**Antibody Fv variants against a DUF2564 domain-containing protein**

Target, DUF2564 domain-containing protein: MTTRYDSSLQSQNSVSQAQNAVEKLHNAVSSALSHPTGQMIEQAHNRLAHTEQAVRQAGLAENRQAVELAEEMLAEEKSRLASLTSEEGKSNS
Starting antibody Fv, each chain numbered sequentially from 1: VH: QVQLVQSGAEVKKPGASVKVSCKASGYTFTNHPITWVRQAPGQGLEWMGWIKPKEGKANYAQRLQGRVTMTTDTSTSTAYMELRSLRSDDTAVYYCARLVVSRGDFYNVLLDPWGQGTLVTVSS VL: DIQMTQSPSSLSASVGDRVTITCRASQSISKYLNWYQQKPGKAPKLLISAASRLQSGVPSRFSGSGSGTDFTLTISSLQPDDFATYYCQQSYDDPLTFGQGTKLEIK

The two are predicted to dock like this:
Amino acid sequence: MTTRYDSSLQSQNSVSQAQNAVEKLHNAVSSALSHPTGQMIEQAHNRLAHTEQAVRQAGLAENRQAVELAEEMLAEEKSRLASLTSEEGKSNS
Amino acid sequence: QVQLVQSGAEVKKPGASVKVSCKASGYTFTNHPITWVRQAPGQGLEWMGWIKPKEGKANYAQRLQGRVTMTTDTSTSTAYMELRSLRSDDTAVYYCARLVVSRGDFYNVLLDPWGQGTLVTVSS
Amino acid sequence: DIQMTQSPSSLSASVGDRVTITCRASQSISKYLNWYQQKPGKAPKLLISAASRLQSGVPSRFSGSGSGTDFTLTISSLQPDDFATYYCQQSYDDPLTFGQGTKLEIK
């Protein structure tokens, strides 16, 4: 039996999901920076991919202030995680 | 060009201490841990620990806990490893190496580049 | 700690031979294995990262494979410059442990 849901309620829930995802991402990124091993880096990037999807989903919500904050926090965590990547690996092909 | 340049060879007596330096250039020093690895004559590579320059926080190999201290000076982009209470079996070449996450479709943690090595000889 | 065991500890081979060196981890390390080459009196040099990714400037006769616990470094046609000691290293979890090394000598 399939239940039907209000699409505006799903939009409210998507903002909450994005905020929760960003919090979990911050923790994962902080752990990876503290213990930069393959395991921790992989976990942080998996969390990043999930959070990117959750924030994209929330981008349609009417609470623009909350959406913009989530987007800003996501961008900061992305930058923090990228700091461990070598700068000189750029290809010239 | 990314480089790690280490201090020169040292001769020490048992019970003394040694402090090896590792000067980094060509990258953002505070972004990358510095790893220390040693190699006794004719032997393999032994991980000693690493230090995160920004926080100054280090993790040490259990065998060396209590005898090793790793520090950094971010103003000179230099990492240091001090080994105390030296014994003859501490005779080795000591290397520093930069820990990086390589770019690509998947993530990998690796040591690149390495310093040239510092021979520490402990003899009576 | 994750122990890394290389096999063989040493081998002799001729120029042109196909050489295979193996590395086994004491637990799964996914693809987080690196291979280094070291010549006498020199620092180790990274050859392969993440089990199979060849580093820039490394000849294509070098290749790596494996995932989980069993990994292989292959040199398809041995050259004089390839006589060295080879180390695997896991980067899955700290401490970042090395195999004991495989010394490759000229026959």

No binding was measured for anything below: the structures, the contacts and the effects of every mutation are all computed predictions.

1. The first variant combined heavy-chain H32Y (CDR-H1) and heavy-chain E55L (CDR-H2). Its predicted affinity is higher than the starting design's, so both mutations were carried forward. H32 had made only slight contact with the target's S86, whereas Y32 packed against it. E55 had no steady contact, and L55 made a light one with the target's L33. Heavy-chain K52 also moved its H-bond from the backbone of L33 to that of S34. A plausible reason for the gain is the larger aromatic surface of tyrosine, but the two mutations were not separated.

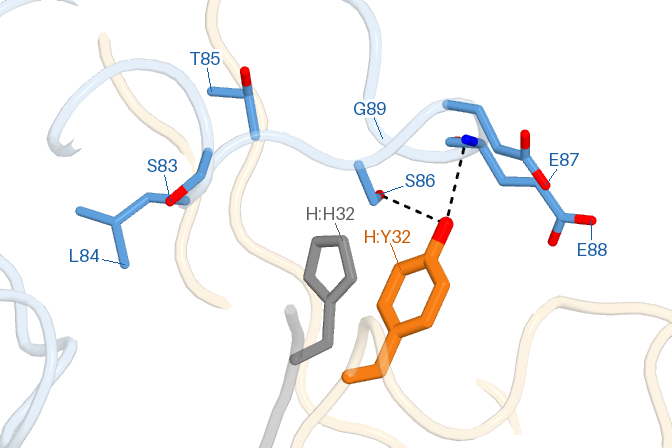
Heavy-chain H32Y near target residues S83 to G89, with the old side chain in gray, the new one in orange and the target in blue. In every panel, a dashed line is a polar contact in that particular model; some don't hold up in repeat predictions, and the text doesn't count them.

2. Next came heavy-chain Y107N (CDR-H3) with light-chain Y92D (CDR-L3). Together they are predicted to impair binding severely, and the working design stayed as it was. Y107 had packed on the target's I41 and H45 and H-bonded to H45. Y92 had packed on Q39, with its backbone H-bonded to T37 and Q39. The model could not place this variant on the target with any confidence, so there are no new contacts to compare. Losing two aromatic rings at once is a likely cause, though the share of each is unknown.

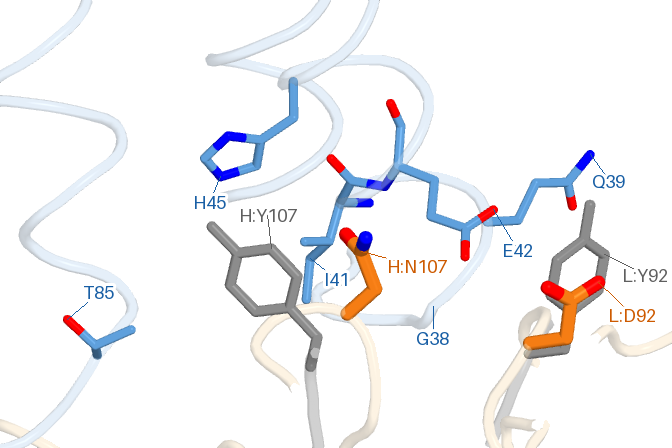
Light-chain Y92D and heavy-chain Y107N, laid onto the earlier design's pose, near target residues G38, Q39, I41, E42, H45 and T85.

3. This variant carried four mutations: heavy-chain Y32T (CDR-H1), heavy-chain R103K (CDR-H3), light-chain Y32N (CDR-L1) and light-chain R53F (CDR-L2). The combination is computed to be highly unfavorable and was dropped. Heavy-chain T32 lost the packing on the target's S86 and only grazed L84. K103 lost a backbone-to-backbone H-bond with S91. Light-chain Y32 had packed on G38 and E42 and H-bonded to E42, while N32 kept just a slight touch on G38. Position 53 had no steady contact before or after. The smaller side chains at both positions 32 probably could not cover the same surface.

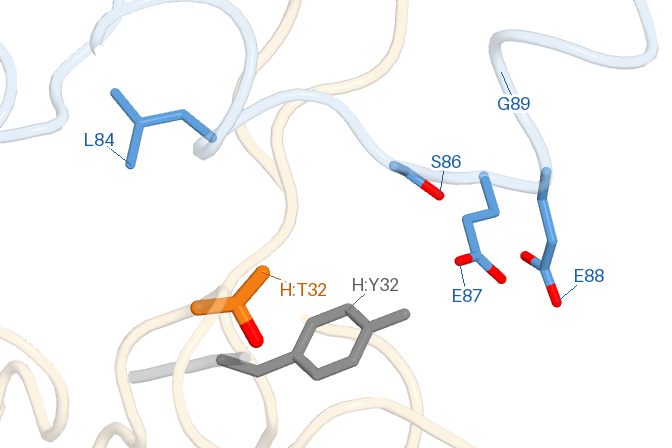
Heavy-chain Y32T near target residues L84, S86, E87, E88 and G89.

4. Two CDR-L3 mutations were paired here, light-chain S91R and light-chain D94P. Predicted affinity is far lower, and neither was kept. In the working design, S91 formed a backbone-to-backbone H-bond with the target's G38, while D94 H-bonded to H35 and packed on H35 and T37. No trustworthy docked position came out for the variant. Proline has no polar side-chain group with which to replace the aspartate's H-bond to H35, which may have contributed, but the effect of S91R cannot be separated from it.

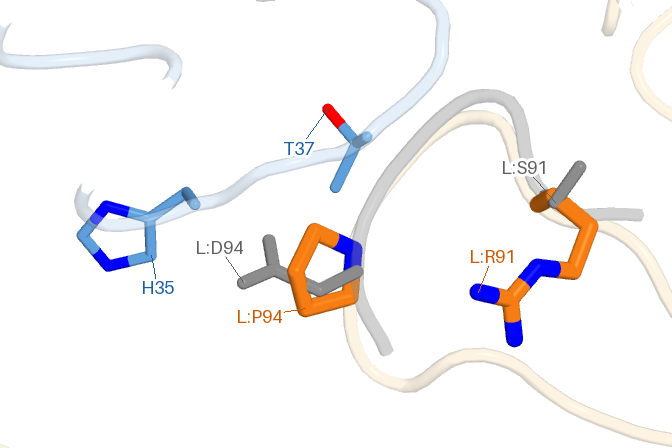
Light-chain D94P and light-chain S91R near target residues H35 and T37.

5. The mutations in this variant were heavy-chain Y27F (CDR-H1), heavy-chain R103G (CDR-H3), and light-chain D93L and D94E (both CDR-L3). They are predicted to impair binding by a wide margin, so the working design was unchanged. Y27 had only brushed the target's E88, and D93 had done the same with T37 and Q39. R103 had a backbone H-bond with S91, and D94 held H35 and packed on H35 and T37. The variant's placement was too uncertain to read, so the contacts cannot show which of the four did the damage.

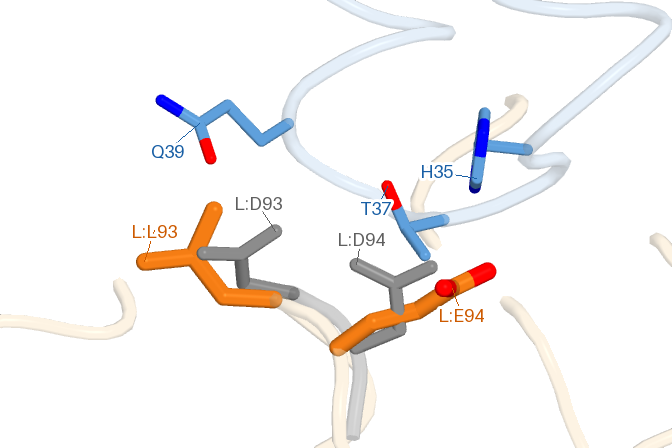
Light-chain D94E and light-chain D93L, laid onto the earlier design's pose, near target residues H35, T37 and Q39.

6. Heavy-chain R103N (CDR-H3) was tried with light-chain D93Q (CDR-L3). This pair is computed to be strongly unfavorable and was not adopted. R103 had paired with the target's S91 through its backbone, and D93 had touched T37 and Q39 only lightly. Again, the predicted complex was not reliable enough to give new contacts. The old ones do not explain so large a drop, since asparagine also has a backbone that could in principle pair with S91.

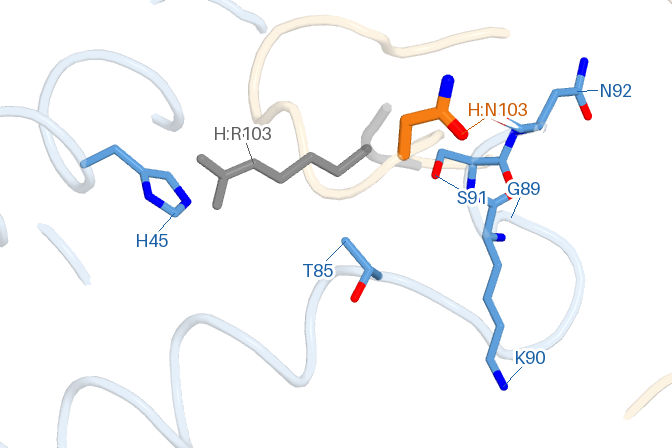
Heavy-chain R103N, laid onto the earlier design's pose, near target residues H45, T85 and G89 to N92.

7. Heavy-chain Y32A (CDR-H1), heavy-chain S102I (CDR-H3), light-chain S91R and light-chain D94E (both CDR-L3) made up this variant. Its predicted affinity is lower, and the working design stood. A32 lost all steady contact with the target, including the packing on S86. I102 packed on N92 instead of G89. R91 kept the backbone H-bond with G38, and E94 kept the H-bond to H35 and the packing on T37. Heavy-chain V101 and Y107 both came off I41, and Y107 lost its H-bond to H45. Alanine's small side chain probably accounts for the lost contact at position 32, but not necessarily for the whole result.

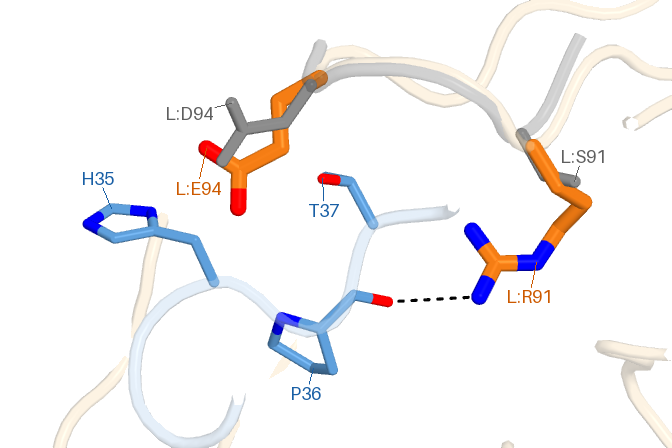
Light-chain D94E and light-chain S91R near target residues H35, P36 and T37.

8. Two aromatic exchanges followed, heavy-chain Y32F (CDR-H1) and heavy-chain Y107W (CDR-H3). The variant is predicted to bind less well than the working design, which was retained. F32 packed on the target's E87 rather than S86. W107 still packed on I41 and H45, added E42, and gained a backbone H-bond to E42, but the side-chain H-bond to H45 was gone. Elsewhere, light-chain Y32 lost its packing and H-bond on E42. Phenylalanine lacks tyrosine's polar hydroxyl, which may matter beside S86, but W107 was not tested separately.

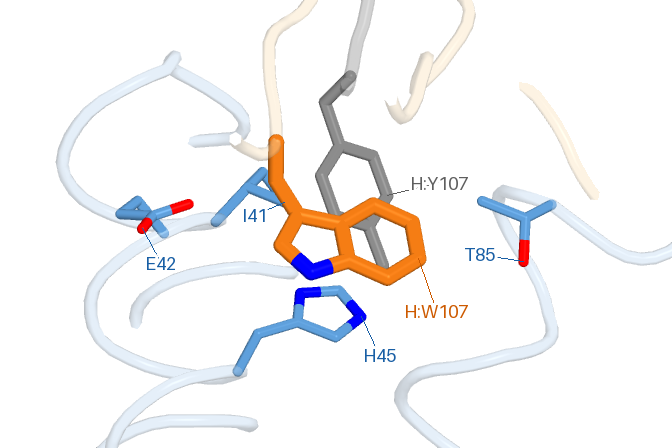
Heavy-chain Y107W near target residues I41, E42, H45 and T85.

9. Light-chain Y32R (CDR-L1) was combined with light-chain R53K (CDR-L2). Predicted affinity is much lower, and both were discarded. Y32 had packed on the target's G38 and E42 and H-bonded to E42. R32 still packed on G38 and formed a salt bridge with E42, a sensible pairing of opposite charges. Position 53 made no steady contact in either version. On the heavy chain, K52 lost its H-bond and packing at S34. The contacts near position 32 look adequate, so they do not account for the size of the loss.

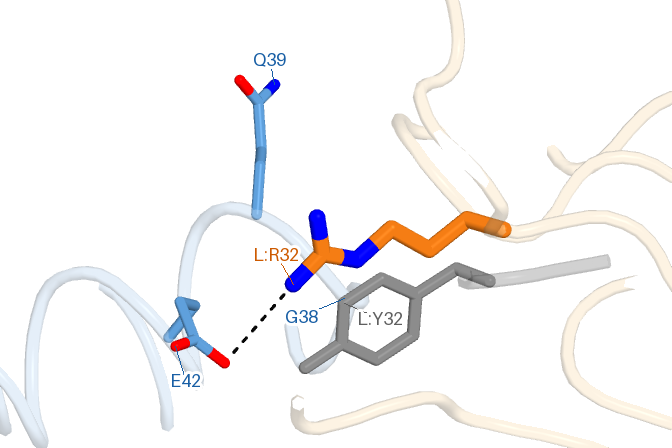
Light-chain Y32R near target residues G38, Q39 and E42.

10. This variant had heavy-chain T28V (CDR-H1), heavy-chain R103E and G104Y (both CDR-H3), and light-chain Y32F (CDR-L1). The set is predicted to impair binding heavily, and none of it was carried forward. T28 had no steady contact, and G104 only skimmed the target's S91, with which R103 shared a backbone H-bond. Light-chain Y32 had packed on G38 and E42 and H-bonded to E42. No dependable pose was obtained. Phenylalanine cannot make tyrosine's side-chain H-bond to E42, which is one possible factor among four changes.

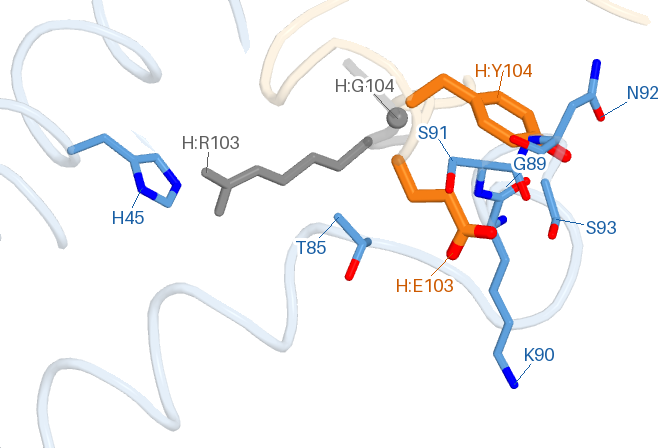
Heavy-chain R103E and heavy-chain G104Y, laid onto the earlier design's pose, near target residues H45, T85 and G89 to S93.

11. Heavy-chain K52F (CDR-H2) came with light-chain D94E (CDR-L3). The pair is computed to be favorable, and both mutations joined the working design. K52 had H-bonded to the backbone of the target's S34 and packed on that residue. F52 packed on L33 and L84 instead. E94 kept everything D94 had done, H-bonding to H35 and packing on H35 and T37. The whole pose shifted, bringing heavy-chain P33 onto L84, L55 onto L33 and K57 onto S34. A hydrophobic ring against two leucines is a reasonable explanation, although D94E was never isolated.

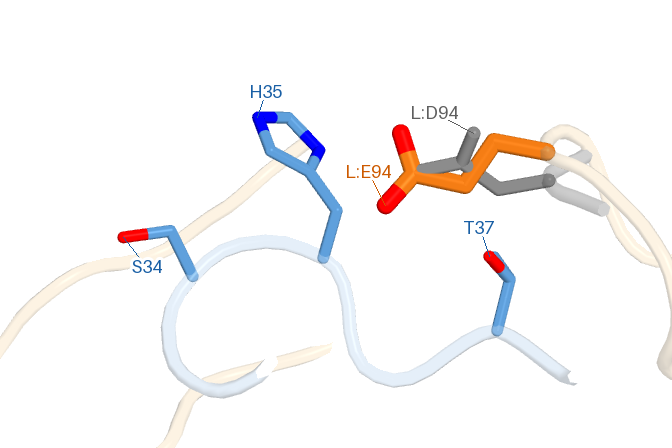
Light-chain D94E near target residues S34, H35 and T37.

12. Heavy-chain W50D (CDR-H2) and light-chain Y92H (CDR-L3) were introduced together. The variant has lower predicted affinity, so the working design did not change. W50 had packed on the target's H35, P36 and T37, while D50 barely reached S34 and P36. H92 largely preserved the role of Y92: it kept the backbone H-bond to T37 and the packing on Q39, and still H-bonded to Q39. The likelier weak point is therefore D50, a small charged side chain in place of a broad aromatic one, but this remains an inference.

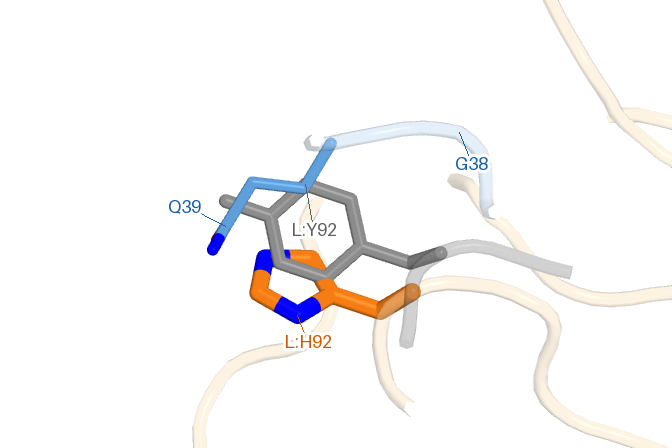
Light-chain Y92H near target residues G38 and Q39.

13. Four heavy-chain mutations arrived together: P33I (CDR-H1) and S102R, Y107W and N108E (all CDR-H3). They are predicted to improve binding, and all four were carried forward. I33 packed on the target's P36, where P33 had packed on L84. In the shifted pose Y107 had barely met E42, whereas W107 packed on I41 and H45. R102 made only light contact with S86, and E108 none that was steady. F52 gave up its packing on L33. The larger aromatic ring at 107 may suit this pose better, though the same mutation had been part of a weaker variant in the earlier one.

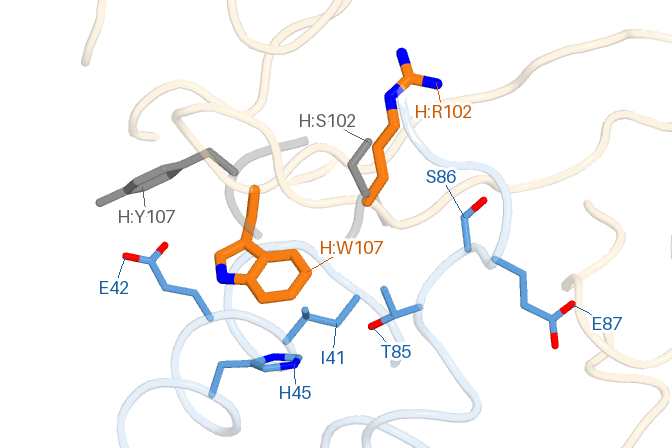
Heavy-chain Y107W and heavy-chain S102R near target residues I41, E42, H45, T85, S86 and E87.

14. Heavy-chain K57T (CDR-H2) was paired with heavy-chain R103K (CDR-H3). Predicted affinity is essentially unchanged, and the working design was kept. K57 had H-bonded to the target's S34 and packed on it, and the shorter T57 made no steady contact. R103 had by now no steady contact of its own, and K103 just touched G89. The contacts at S34 may therefore add little in the model, unless R103K offset their loss.

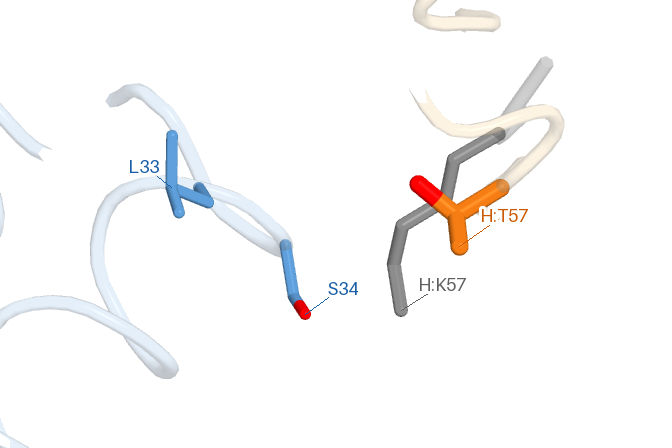
Heavy-chain K57T near target residues L33 and S34.

15. Heavy-chain R103K and heavy-chain F106G, both in CDR-H3, formed the next variant. It is predicted to bind about as well as the working design, which was left alone. Neither position had steady contact with the target before or after the change, which fits the flat result. The one difference nearby was that W107 also packed on the target's T85.

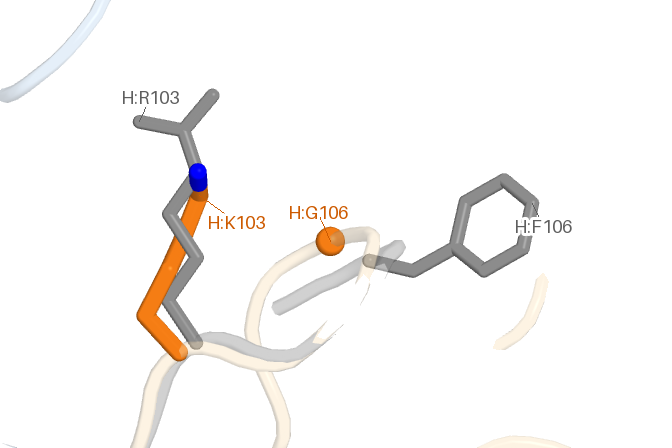
Heavy-chain R103K and heavy-chain F106G, with no target residue close enough to be drawn.

16. Here the mutations were heavy-chain K57Y (CDR-H2), heavy-chain V101S and G104Y (both CDR-H3), and light-chain Y32N (CDR-L1). The combination is computed to be very unfavorable and was rejected. Y57 packed on the target's L33 instead of holding S34. V101 had packed on I41 and T85 and paired with S86 through its backbone, while S101 was left with an H-bond to the backbone of L84. Y104 made only faint contacts from G89 to N92. Light-chain N32 lost the H-bonds to G38 and E42 and kept a slight touch on G38. Small polar side chains probably replaced V101 and Y32 poorly, but the damage cannot be divided.

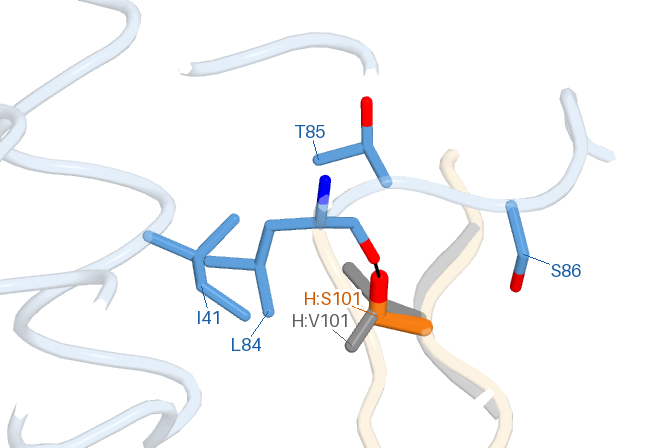
Heavy-chain V101S near target residues I41, L84, T85 and S86.

17. Heavy-chain N31I (CDR-H1) was tested with light-chain R53L (CDR-L2). The variant is predicted to bind less well, and neither mutation was taken up. N31 had H-bonded to the target's E87, whereas I31 only brushed S83. Position 53 had no steady contact either way. Isoleucine has no polar side-chain group to offer the charged E87, so N31I is the likelier cause, though not a proven one.

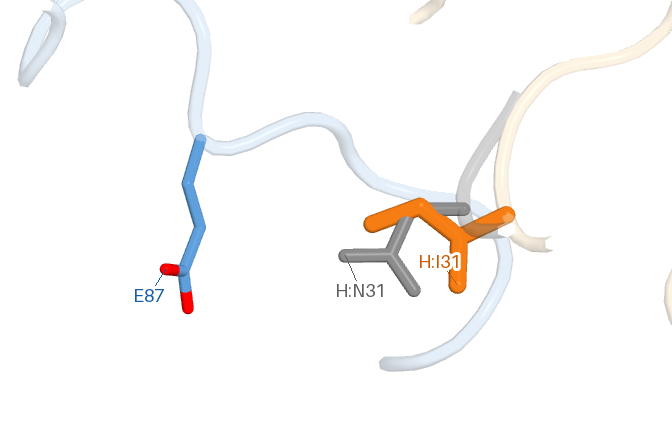
Heavy-chain N31I near target residue E87.

The best design overall is therefore the one reached in paragraph 13. It carries heavy-chain H32Y, P33I, K52F, E55L, S102R, Y107W and N108E, plus light-chain D94E, and its predicted affinity is far higher than the starting design's.

Best design: VH: QVQLVQSGAEVKKPGASVKVSCKASGYTFTNYIITWVRQAPGQGLEWMGWIFPKLGKANYAQRLQGRVTMTTDTSTSTAYMELRSLRSDDTAVYYCARLVVRRGDFWEVLLDPWGQGTLVTVSS VL: DIQMTQSPSSLSASVGDRVTITCRASQSISKYLNWYQQKPGKAPKLLISAASRLQSGVPSRFSGSGSGTDFTLTISSLQPDDFATYYCQQSYDEPLTFGQGTKLEIK

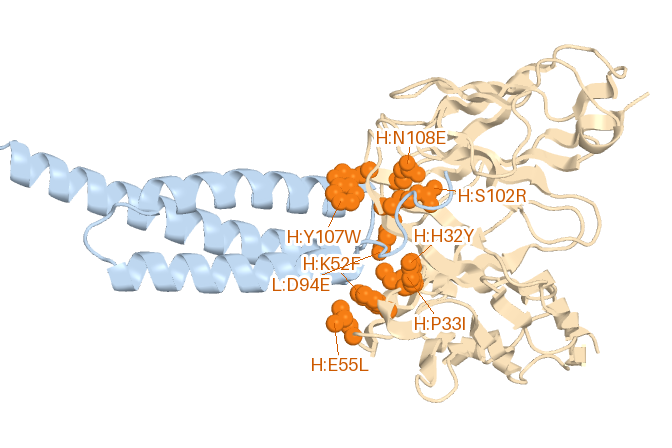
The whole final complex, with the target in pale blue, the binder in pale orange and the side chains that differ from the start as orange spheres.

What does this target want from a binder? The predictions favor a heavy chain that sets hydrophobic and aromatic side chains against L33, P36, I41 and L84. In the best design, I33 and W50 cover P36, F52 meets L84, L55 meets L33, and V101 and W107 pack on I41. An aromatic residue at 107 looks sensible, but whether tryptophan beats tyrosine seems to depend on the pose. At the edge of the site, Y32 serves S86 and N31 serves E87, so polar groups are worth keeping there.

On the light chain, the predictions favor tyrosine at 32, beside G38 and E42. Every variant that replaced it fared far worse, though always alongside other mutations. Y92 is best left alone, and position 94 wants an acid facing H35. Glutamate kept that contact wherever the pose could be read, but it appeared in both stronger and weaker variants.

The predictions advise against a small charged residue at heavy-chain 50, small side chains at either position 32, and proline at light-chain 94, with the caution that none of these was tested alone. Heavy-chain 57 and 103 looked tolerant in the later pose, while changes at 103 had accompanied large losses in the earlier one.